# Substitutions in a nanobody against an antibiotic biosynthesis monooxygenase

Target, an antibiotic biosynthesis monooxygenase from Pseudomonadota: MLTLIAYLHAKPEKREALEQILRSLVEPTRLEPDCIDYHFHRSVDDPNLFMFYENWRSRESLDQHLAMPHLANFWEHRLDYLESDVDLQFFEMQSALPVSA

Starting binder, a 125-residue nanobody (VHH): DVQLVESGGGLVQPGGSLRLSCAASGRTSSIFEMGWFRQAPGKEREFVVAIRSNGKTTDAVSLEGRFTISRDNAKNTVYLQINSLRPEDTAVYYCASSRPFYVDPDYWKENADYWGQGTLVTVSS

The target site combined helical residues (R59, E60, D63, L66, W75, E76, R78) with a loop (D85, V86) and strand residues (L2, D87 to F90). In the starting complex, binder CDR1 lay near target W75 to R78, CDR2 met the loop and adjoining strand, and CDR3 reached target R59, D63 and L66. Numbering runs sequentially along each chain, without an antibody scheme.

All structures were models, and their effects on binding were computed rather than measured. Each candidate was built on the baseline, the best design up to that point, and compared with it.

## R52M + Y102L

Binder R52 (CDR2) hydrogen-bonded to the target L88 backbone and touched F90. Binder Y102 (CDR3) lay against target L2, R59 and F90, hydrogen-bonding to R59. Adding R52M + Y102L made little difference to predicted binding, and the baseline stayed. M52 found no lasting contact, while L102 kept the tyrosine's packing. Neither lost hydrogen bond seemed essential, although opposing effects could have cancelled.

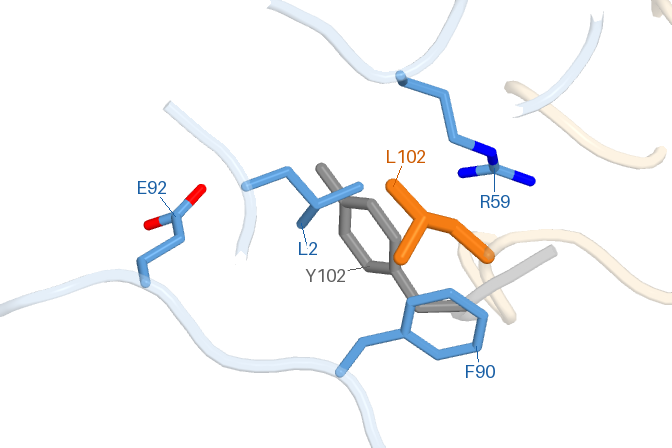
Y102L beside target L2, R59, F90 and E92, with the old side chain gray, the new one orange and target residues blue. These views use one predicted model apiece and draw its polar contacts as dashes; the text follows the consensus of the predictions, so the two can differ.

## F32Y + Y102M

Binder F32 (CDR1) sat against target W75, D85, V86 and L88, and binder Y102 against target L2, R59 and F90. Computationally, this candidate bound far more favorably, and it became the baseline.

Y32 kept the ring's packing and added hydrogen bonds to the backbone of target V86 and L88. M102 had no stable contact. Binder F101 gained target L62, L66 and F90, while binder R52 lost its hydrogen bond. A hydroxyl satisfying backbone polar groups beside a hydrophobic patch was a plausible source of the gain, though the substitutions were not separated.

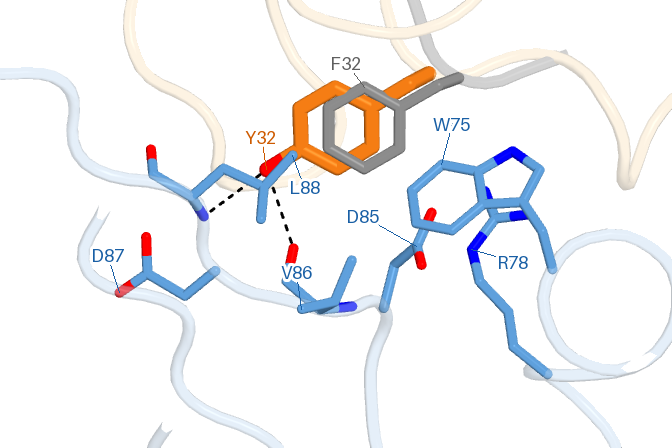
F32Y with target W75, R78 and D85 to L88.

## I31F + Y32Q

In CDR1, the I31 backbone hydrogen-bonded to target R78, next to the Y32 anchor on target V86 and L88. The bottom line was much poorer predicted binding. The complex could not be modelled reliably. Glutamine can hydrogen-bond but lacks a ring's packing surface; the added bulk at 31 may also have mattered.

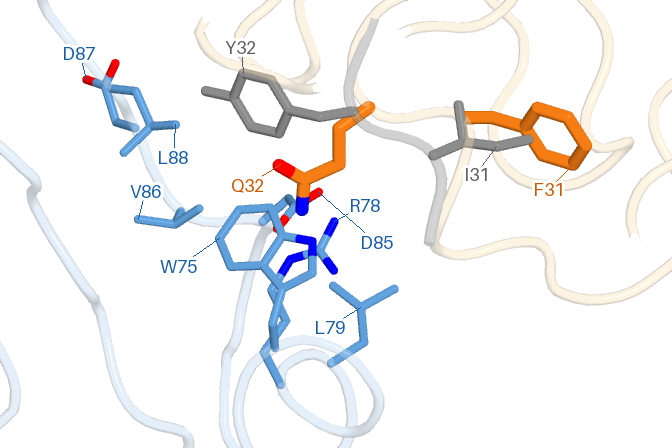
I31F + Y32Q laid onto the earlier pose, near target W75, R78, V86 and L88.

## P100F

Binder P100 (CDR3) nestled against target L66, W75 and L88. P100F was flagged as probably looser than the baseline. F100 kept target L66 and W75 but exchanged L88 for A67. Binder R99 lost its salt bridge to target D63, despite a new backbone hydrogen bond to W75. The larger ring apparently rearranged its neighbors.

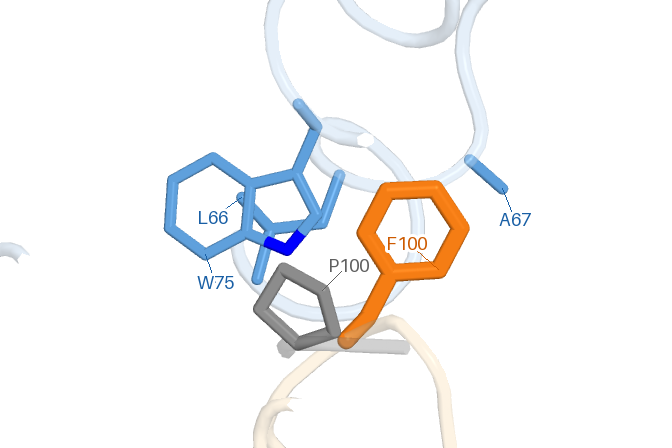
P100F with target L66, A67 and W75, the old binder laid onto the new pose.

## S53R

Binder S53 (CDR2) touched and hydrogen-bonded to target D85. With S53R, predicted binding deteriorated. R53 formed a salt bridge with D85 but also approached the positive target R78. CDR1 lost hydrogen bonds from S29 to target E76 and from I31 to target R78. Repulsion and disturbance of CDR1 probably outweighed the new ion pair.

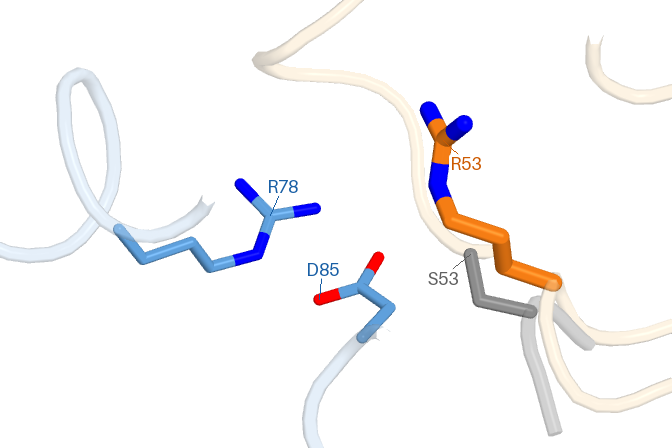
S53R with target R78 and D85.

## R99Y

Binder R99 (CDR3) formed a salt bridge with target D63 and leaned on L66. Introducing R99Y was expected to weaken binding. Y99 packed against target L66 and W75 and hydrogen-bonded to the L66 backbone, but these contacts apparently could not replace the charge pairing.

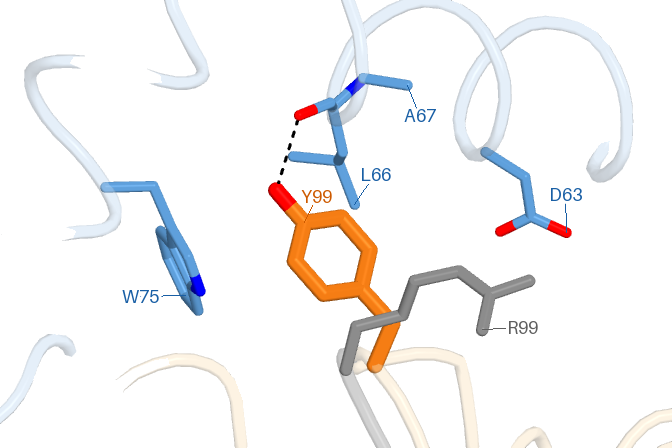
R99Y with target D63, L66, A67 and W75.

## Y32V

Binder Y32 packed against target W75, D85, V86 and L88 and hydrogen-bonded to the backbone there. In the computation, the Y32V binder compared very unfavorably with the baseline. No dependable pose emerged. This lone substitution showed how much the model relied on position 32, presumably because valine was too short to fill the space and had no hydroxyl.

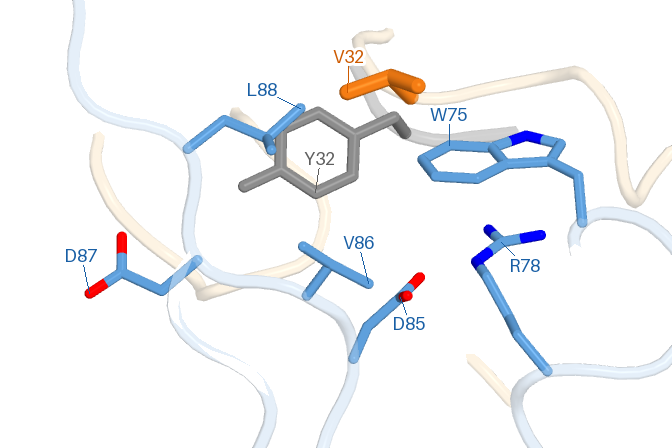
Y32V with target W75, R78 and D85 to L88.

## R27K + S29D

In CDR1, R27 formed a salt bridge with target E76, while S29 hydrogen-bonded to the E76 backbone and, through its own backbone, to target R78. The net prediction was poorer binding. K27 held no consistent contact despite its charge, and D29 kept only the R78 bond. CDR3 packing also shifted. Losing the hold on E76, perhaps worsened by a nearby acid, was a likely cause.

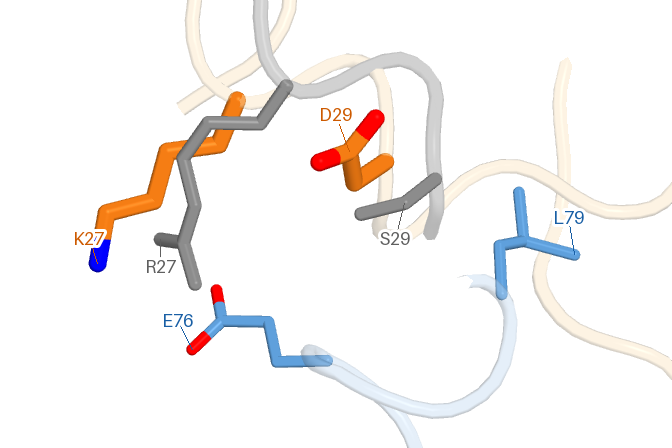
R27K + S29D with target E76 and L79.

## Y32K + R99D

Binder Y32 anchored CDR1 at target V86 and L88, and binder R99 paired with target D63. This pair was flagged as probably far looser. The model gave no trustworthy placement. Either change could have been responsible: lysine would bring charge to a largely hydrophobic patch, and aspartate would face another acid.

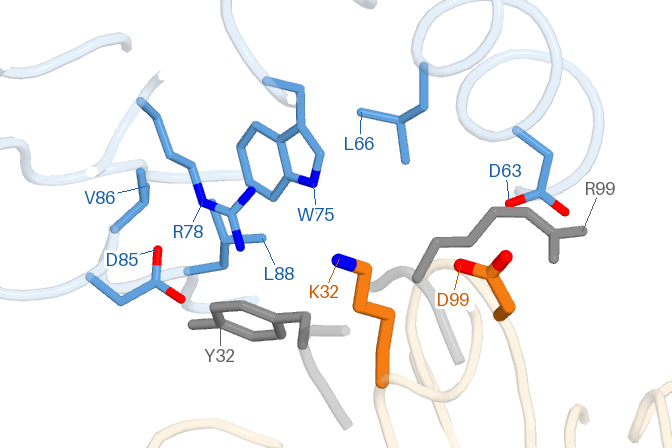
Y32K + R99D with target D63, L66, W75, V86 and L88.

## F101L

Binder F101 (CDR3) contacted target L62, D63, L66 and F90. With F101L, predicted binding improved, and the candidate became the baseline. L101 gave up that packing and made a backbone hydrogen bond to target R59. Binder M102 now lay against target L2 and F90, and binder D104 against R59, though binder R99 left target L66. The smaller side chain may have let the loop settle better as a whole.

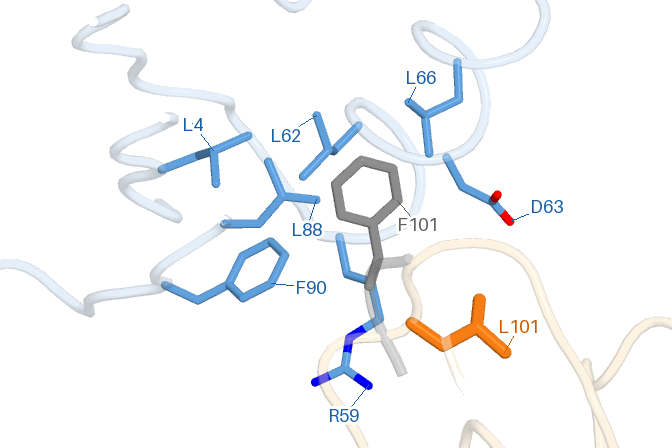
F101L with target R59, L62, D63, L66 and F90.

## N54R + R99N

Binder N54 (CDR2) touched and hydrogen-bonded to target D87, and binder R99 paired with target D63. Adding N54R + R99N was predicted to make binding much weaker. R54 still touched D87 but hydrogen-bonded to the target D85 backbone instead, and N99 only grazed target L66 and W75. Binder D104 also lost its salt bridge to target R59. The loss of CDR3's ion pairs probably contributed.

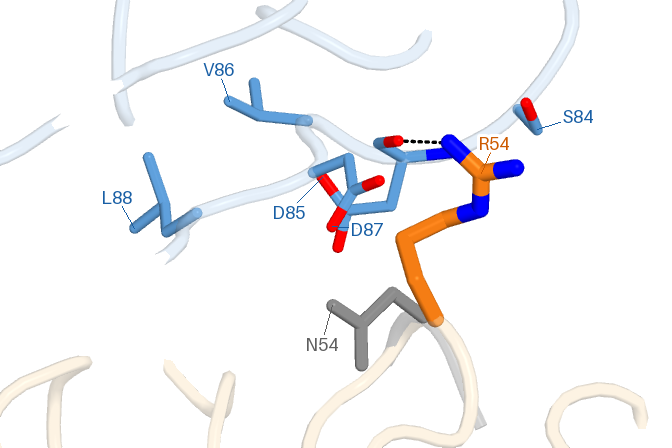
N54R with target S84 to L88.

## Y107K

Binder Y107 (CDR3) rested on target R59 and hydrogen-bonded to D63. Computationally, the lysine variant bound less favorably than the baseline. K107 hardly reached R59, and binder D104 stopped packing there. A flexible cation seemed a poor replacement for a ring lying against arginine, even with target acids nearby.

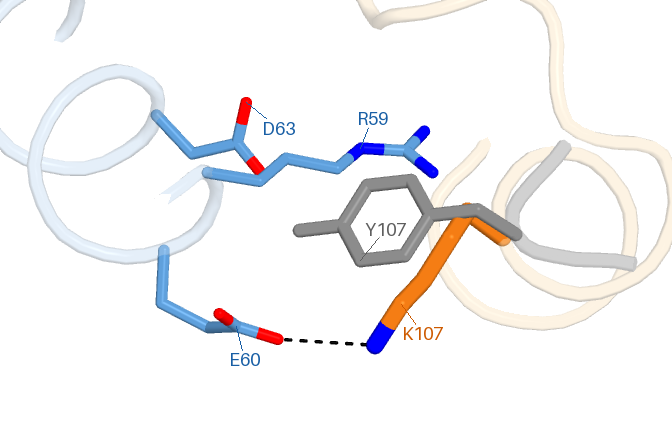
Y107K with target R59, E60 and D63.

## S29G + S30R

In CDR1, S29 hydrogen-bonded to target E76 and R78, while S30 merely brushed target W75. The bottom line was improved predicted binding, so both substitutions entered the baseline. G29 kept only the backbone bond to R78, and R30 packed against E76. Positive charge near that acid may have helped, although no salt bridge appeared for R30; glycine's flexibility could also have contributed.

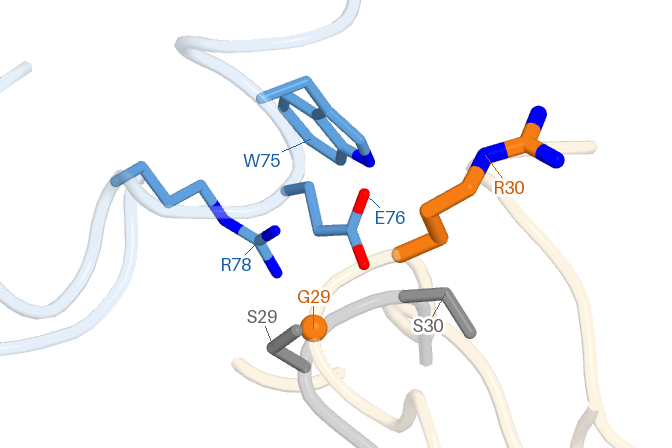
S29G + S30R with target W75, E76 and R78.

## R30M + D104Y

Binder R30 lay against target E76, and binder D104 (CDR3) formed a salt bridge with target R59. The candidate was flagged as probably looser. M30 and Y104 each touched the same partner as before, but without a complementary charge, suggesting that packing alone fell short at one or both positions.

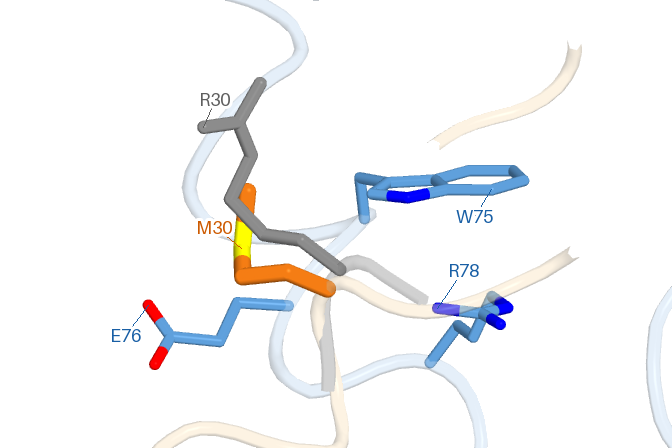
R30M with target W75, E76 and R78.

## P100Y

Binder P100 occupied the patch of target L66, W75 and L88. With P100Y, modelled binding deteriorated sharply. The pose shifted, leaving Y100 against target D63, L66 and F90. Binder N54 lost target D87, and binder D113 came close to the like-charged target D63. As with phenylalanine, the ring appeared not to fit proline's place.

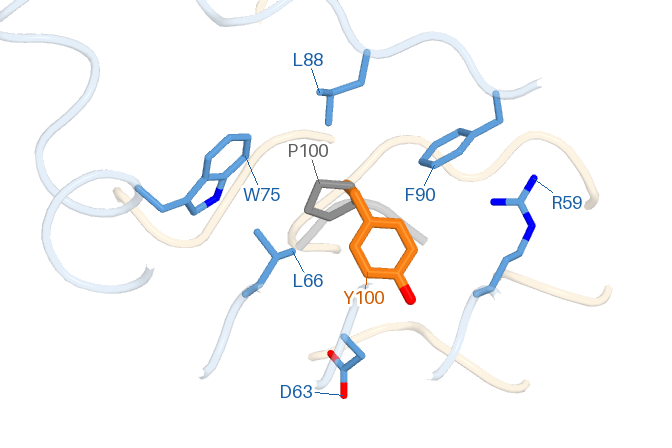
P100Y with target D63, L66, W75, L88 and F90.

## P100R

Binder P100 again started against target L66, W75 and L88. Putting arginine there was expected to weaken binding greatly. No convincing complex was obtained. A long, charged side chain probably suited this hydrophobic spot poorly, and every replacement tried also removed proline's constraint on the loop.

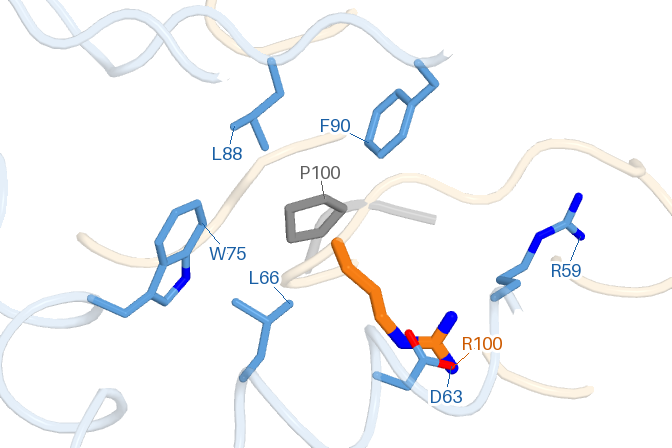
P100R laid onto the earlier pose, with target D63, L66, W75 and L88.

## Y32M + N54H

Binder Y32 hydrogen-bonded to the target V86 and L88 backbone, and binder N54 to target D87. Computationally, this candidate bound far less favorably. M32 still packed against target W75, V86 and L88, and H54 against D87, but neither hydrogen-bonded. Nonpolar contact alone seemed insufficient along this strand.

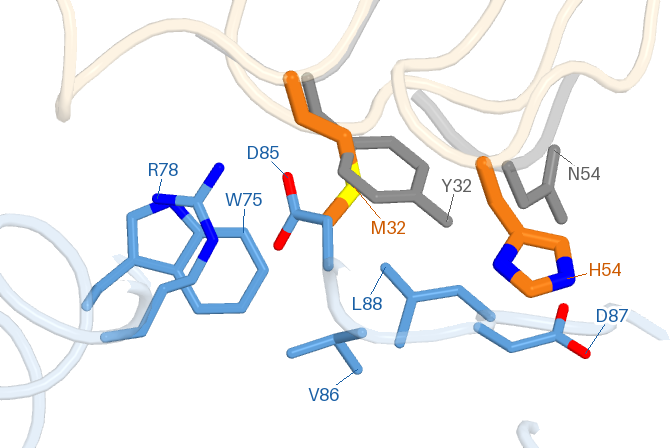
Y32M + N54H with target W75, R78 and D85 to L88.

## R30S + R99L

Binder R30 touched target E76, and binder R99 paired with target D63. The overall prediction was much poorer binding. The binder could not be placed with confidence. Earlier baselines had tolerated S30, which pointed to loss of the R99 salt bridge as the likelier cause, although those designs also had serine at 29.

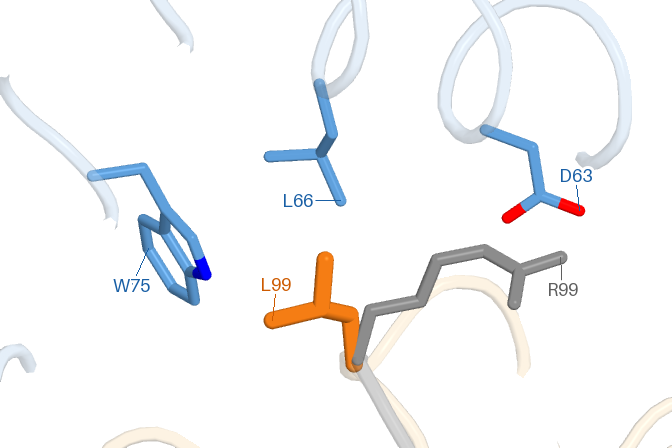
R99L laid onto the earlier pose, with target D63, L66 and W75.

## Y32F + D104L

Binder Y32 hydrogen-bonded to the target V86 and L88 backbone, and binder D104 paired with target R59. This combination was flagged as probably looser than the baseline. F32 retained target W75, D85 and L88 but lost V86 and the hydrogen bonds. L104 only packed against R59, and binder M102 left target L2 and F90. The missing hydroxyl and the missing charge could each have contributed.

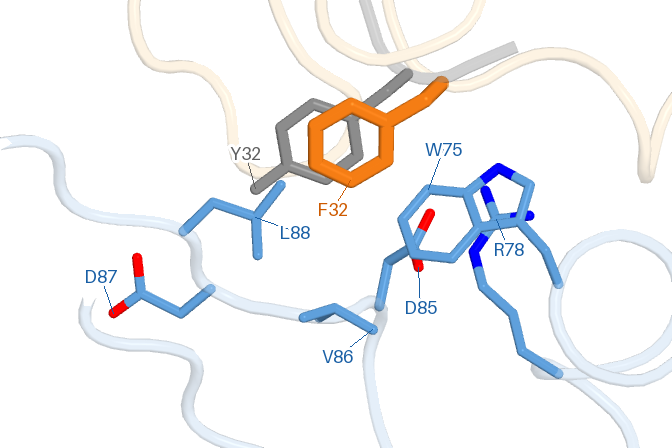
Y32F with target W75, R78 and D85 to L88.

## The resulting design

The best design carried S29G + S30R + F32Y + F101L + Y102M. Its modelled interface was confident, and its predicted binding was far better than that of the start.

Final sequence: DVQLVESGGGLVQPGGSLRLSCAASGRTGRIYEMGWFRQAPGKEREFVVAIRSNGKTTDAVSLEGRFTISRDNAKNTVYLQINSLRPEDTAVYYCASSRPLMVDPDYWKENADYWGQGTLVTVSS

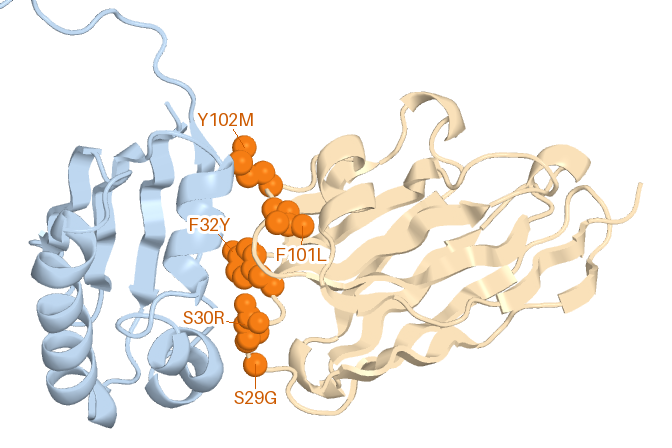
The whole final complex, target pale blue and binder pale orange, with side chains that differ from the start as orange spheres.

## What the predictions favored

The predictions favored a core of binder Y32 and P100 on the hydrophobic surface around target W75 and L88. Position 32 did best with a ring for packing and a hydroxyl for the V86 and L88 backbone. Position 100 preferred compact proline to aromatic or charged replacements.

Around this core, the models favored complementary charges: binder R99 at target D63, D104 at R59, and R27 and R30 near E76, the last accompanied by G29. The evidence was firmest for R99, since the others changed only in pairs. Small polar binder residues S53 and N54 suited target D85 and D87, and binder Y107 suited target R59 and D63. Leucine was preferred to phenylalanine at 101, alongside M102 on target L2, R59 and F90.

The changes to avoid, by these predictions, were removing the ring at 32, enlarging 100, trading salt bridges for packing, and placing arginine at 53, close to target R78.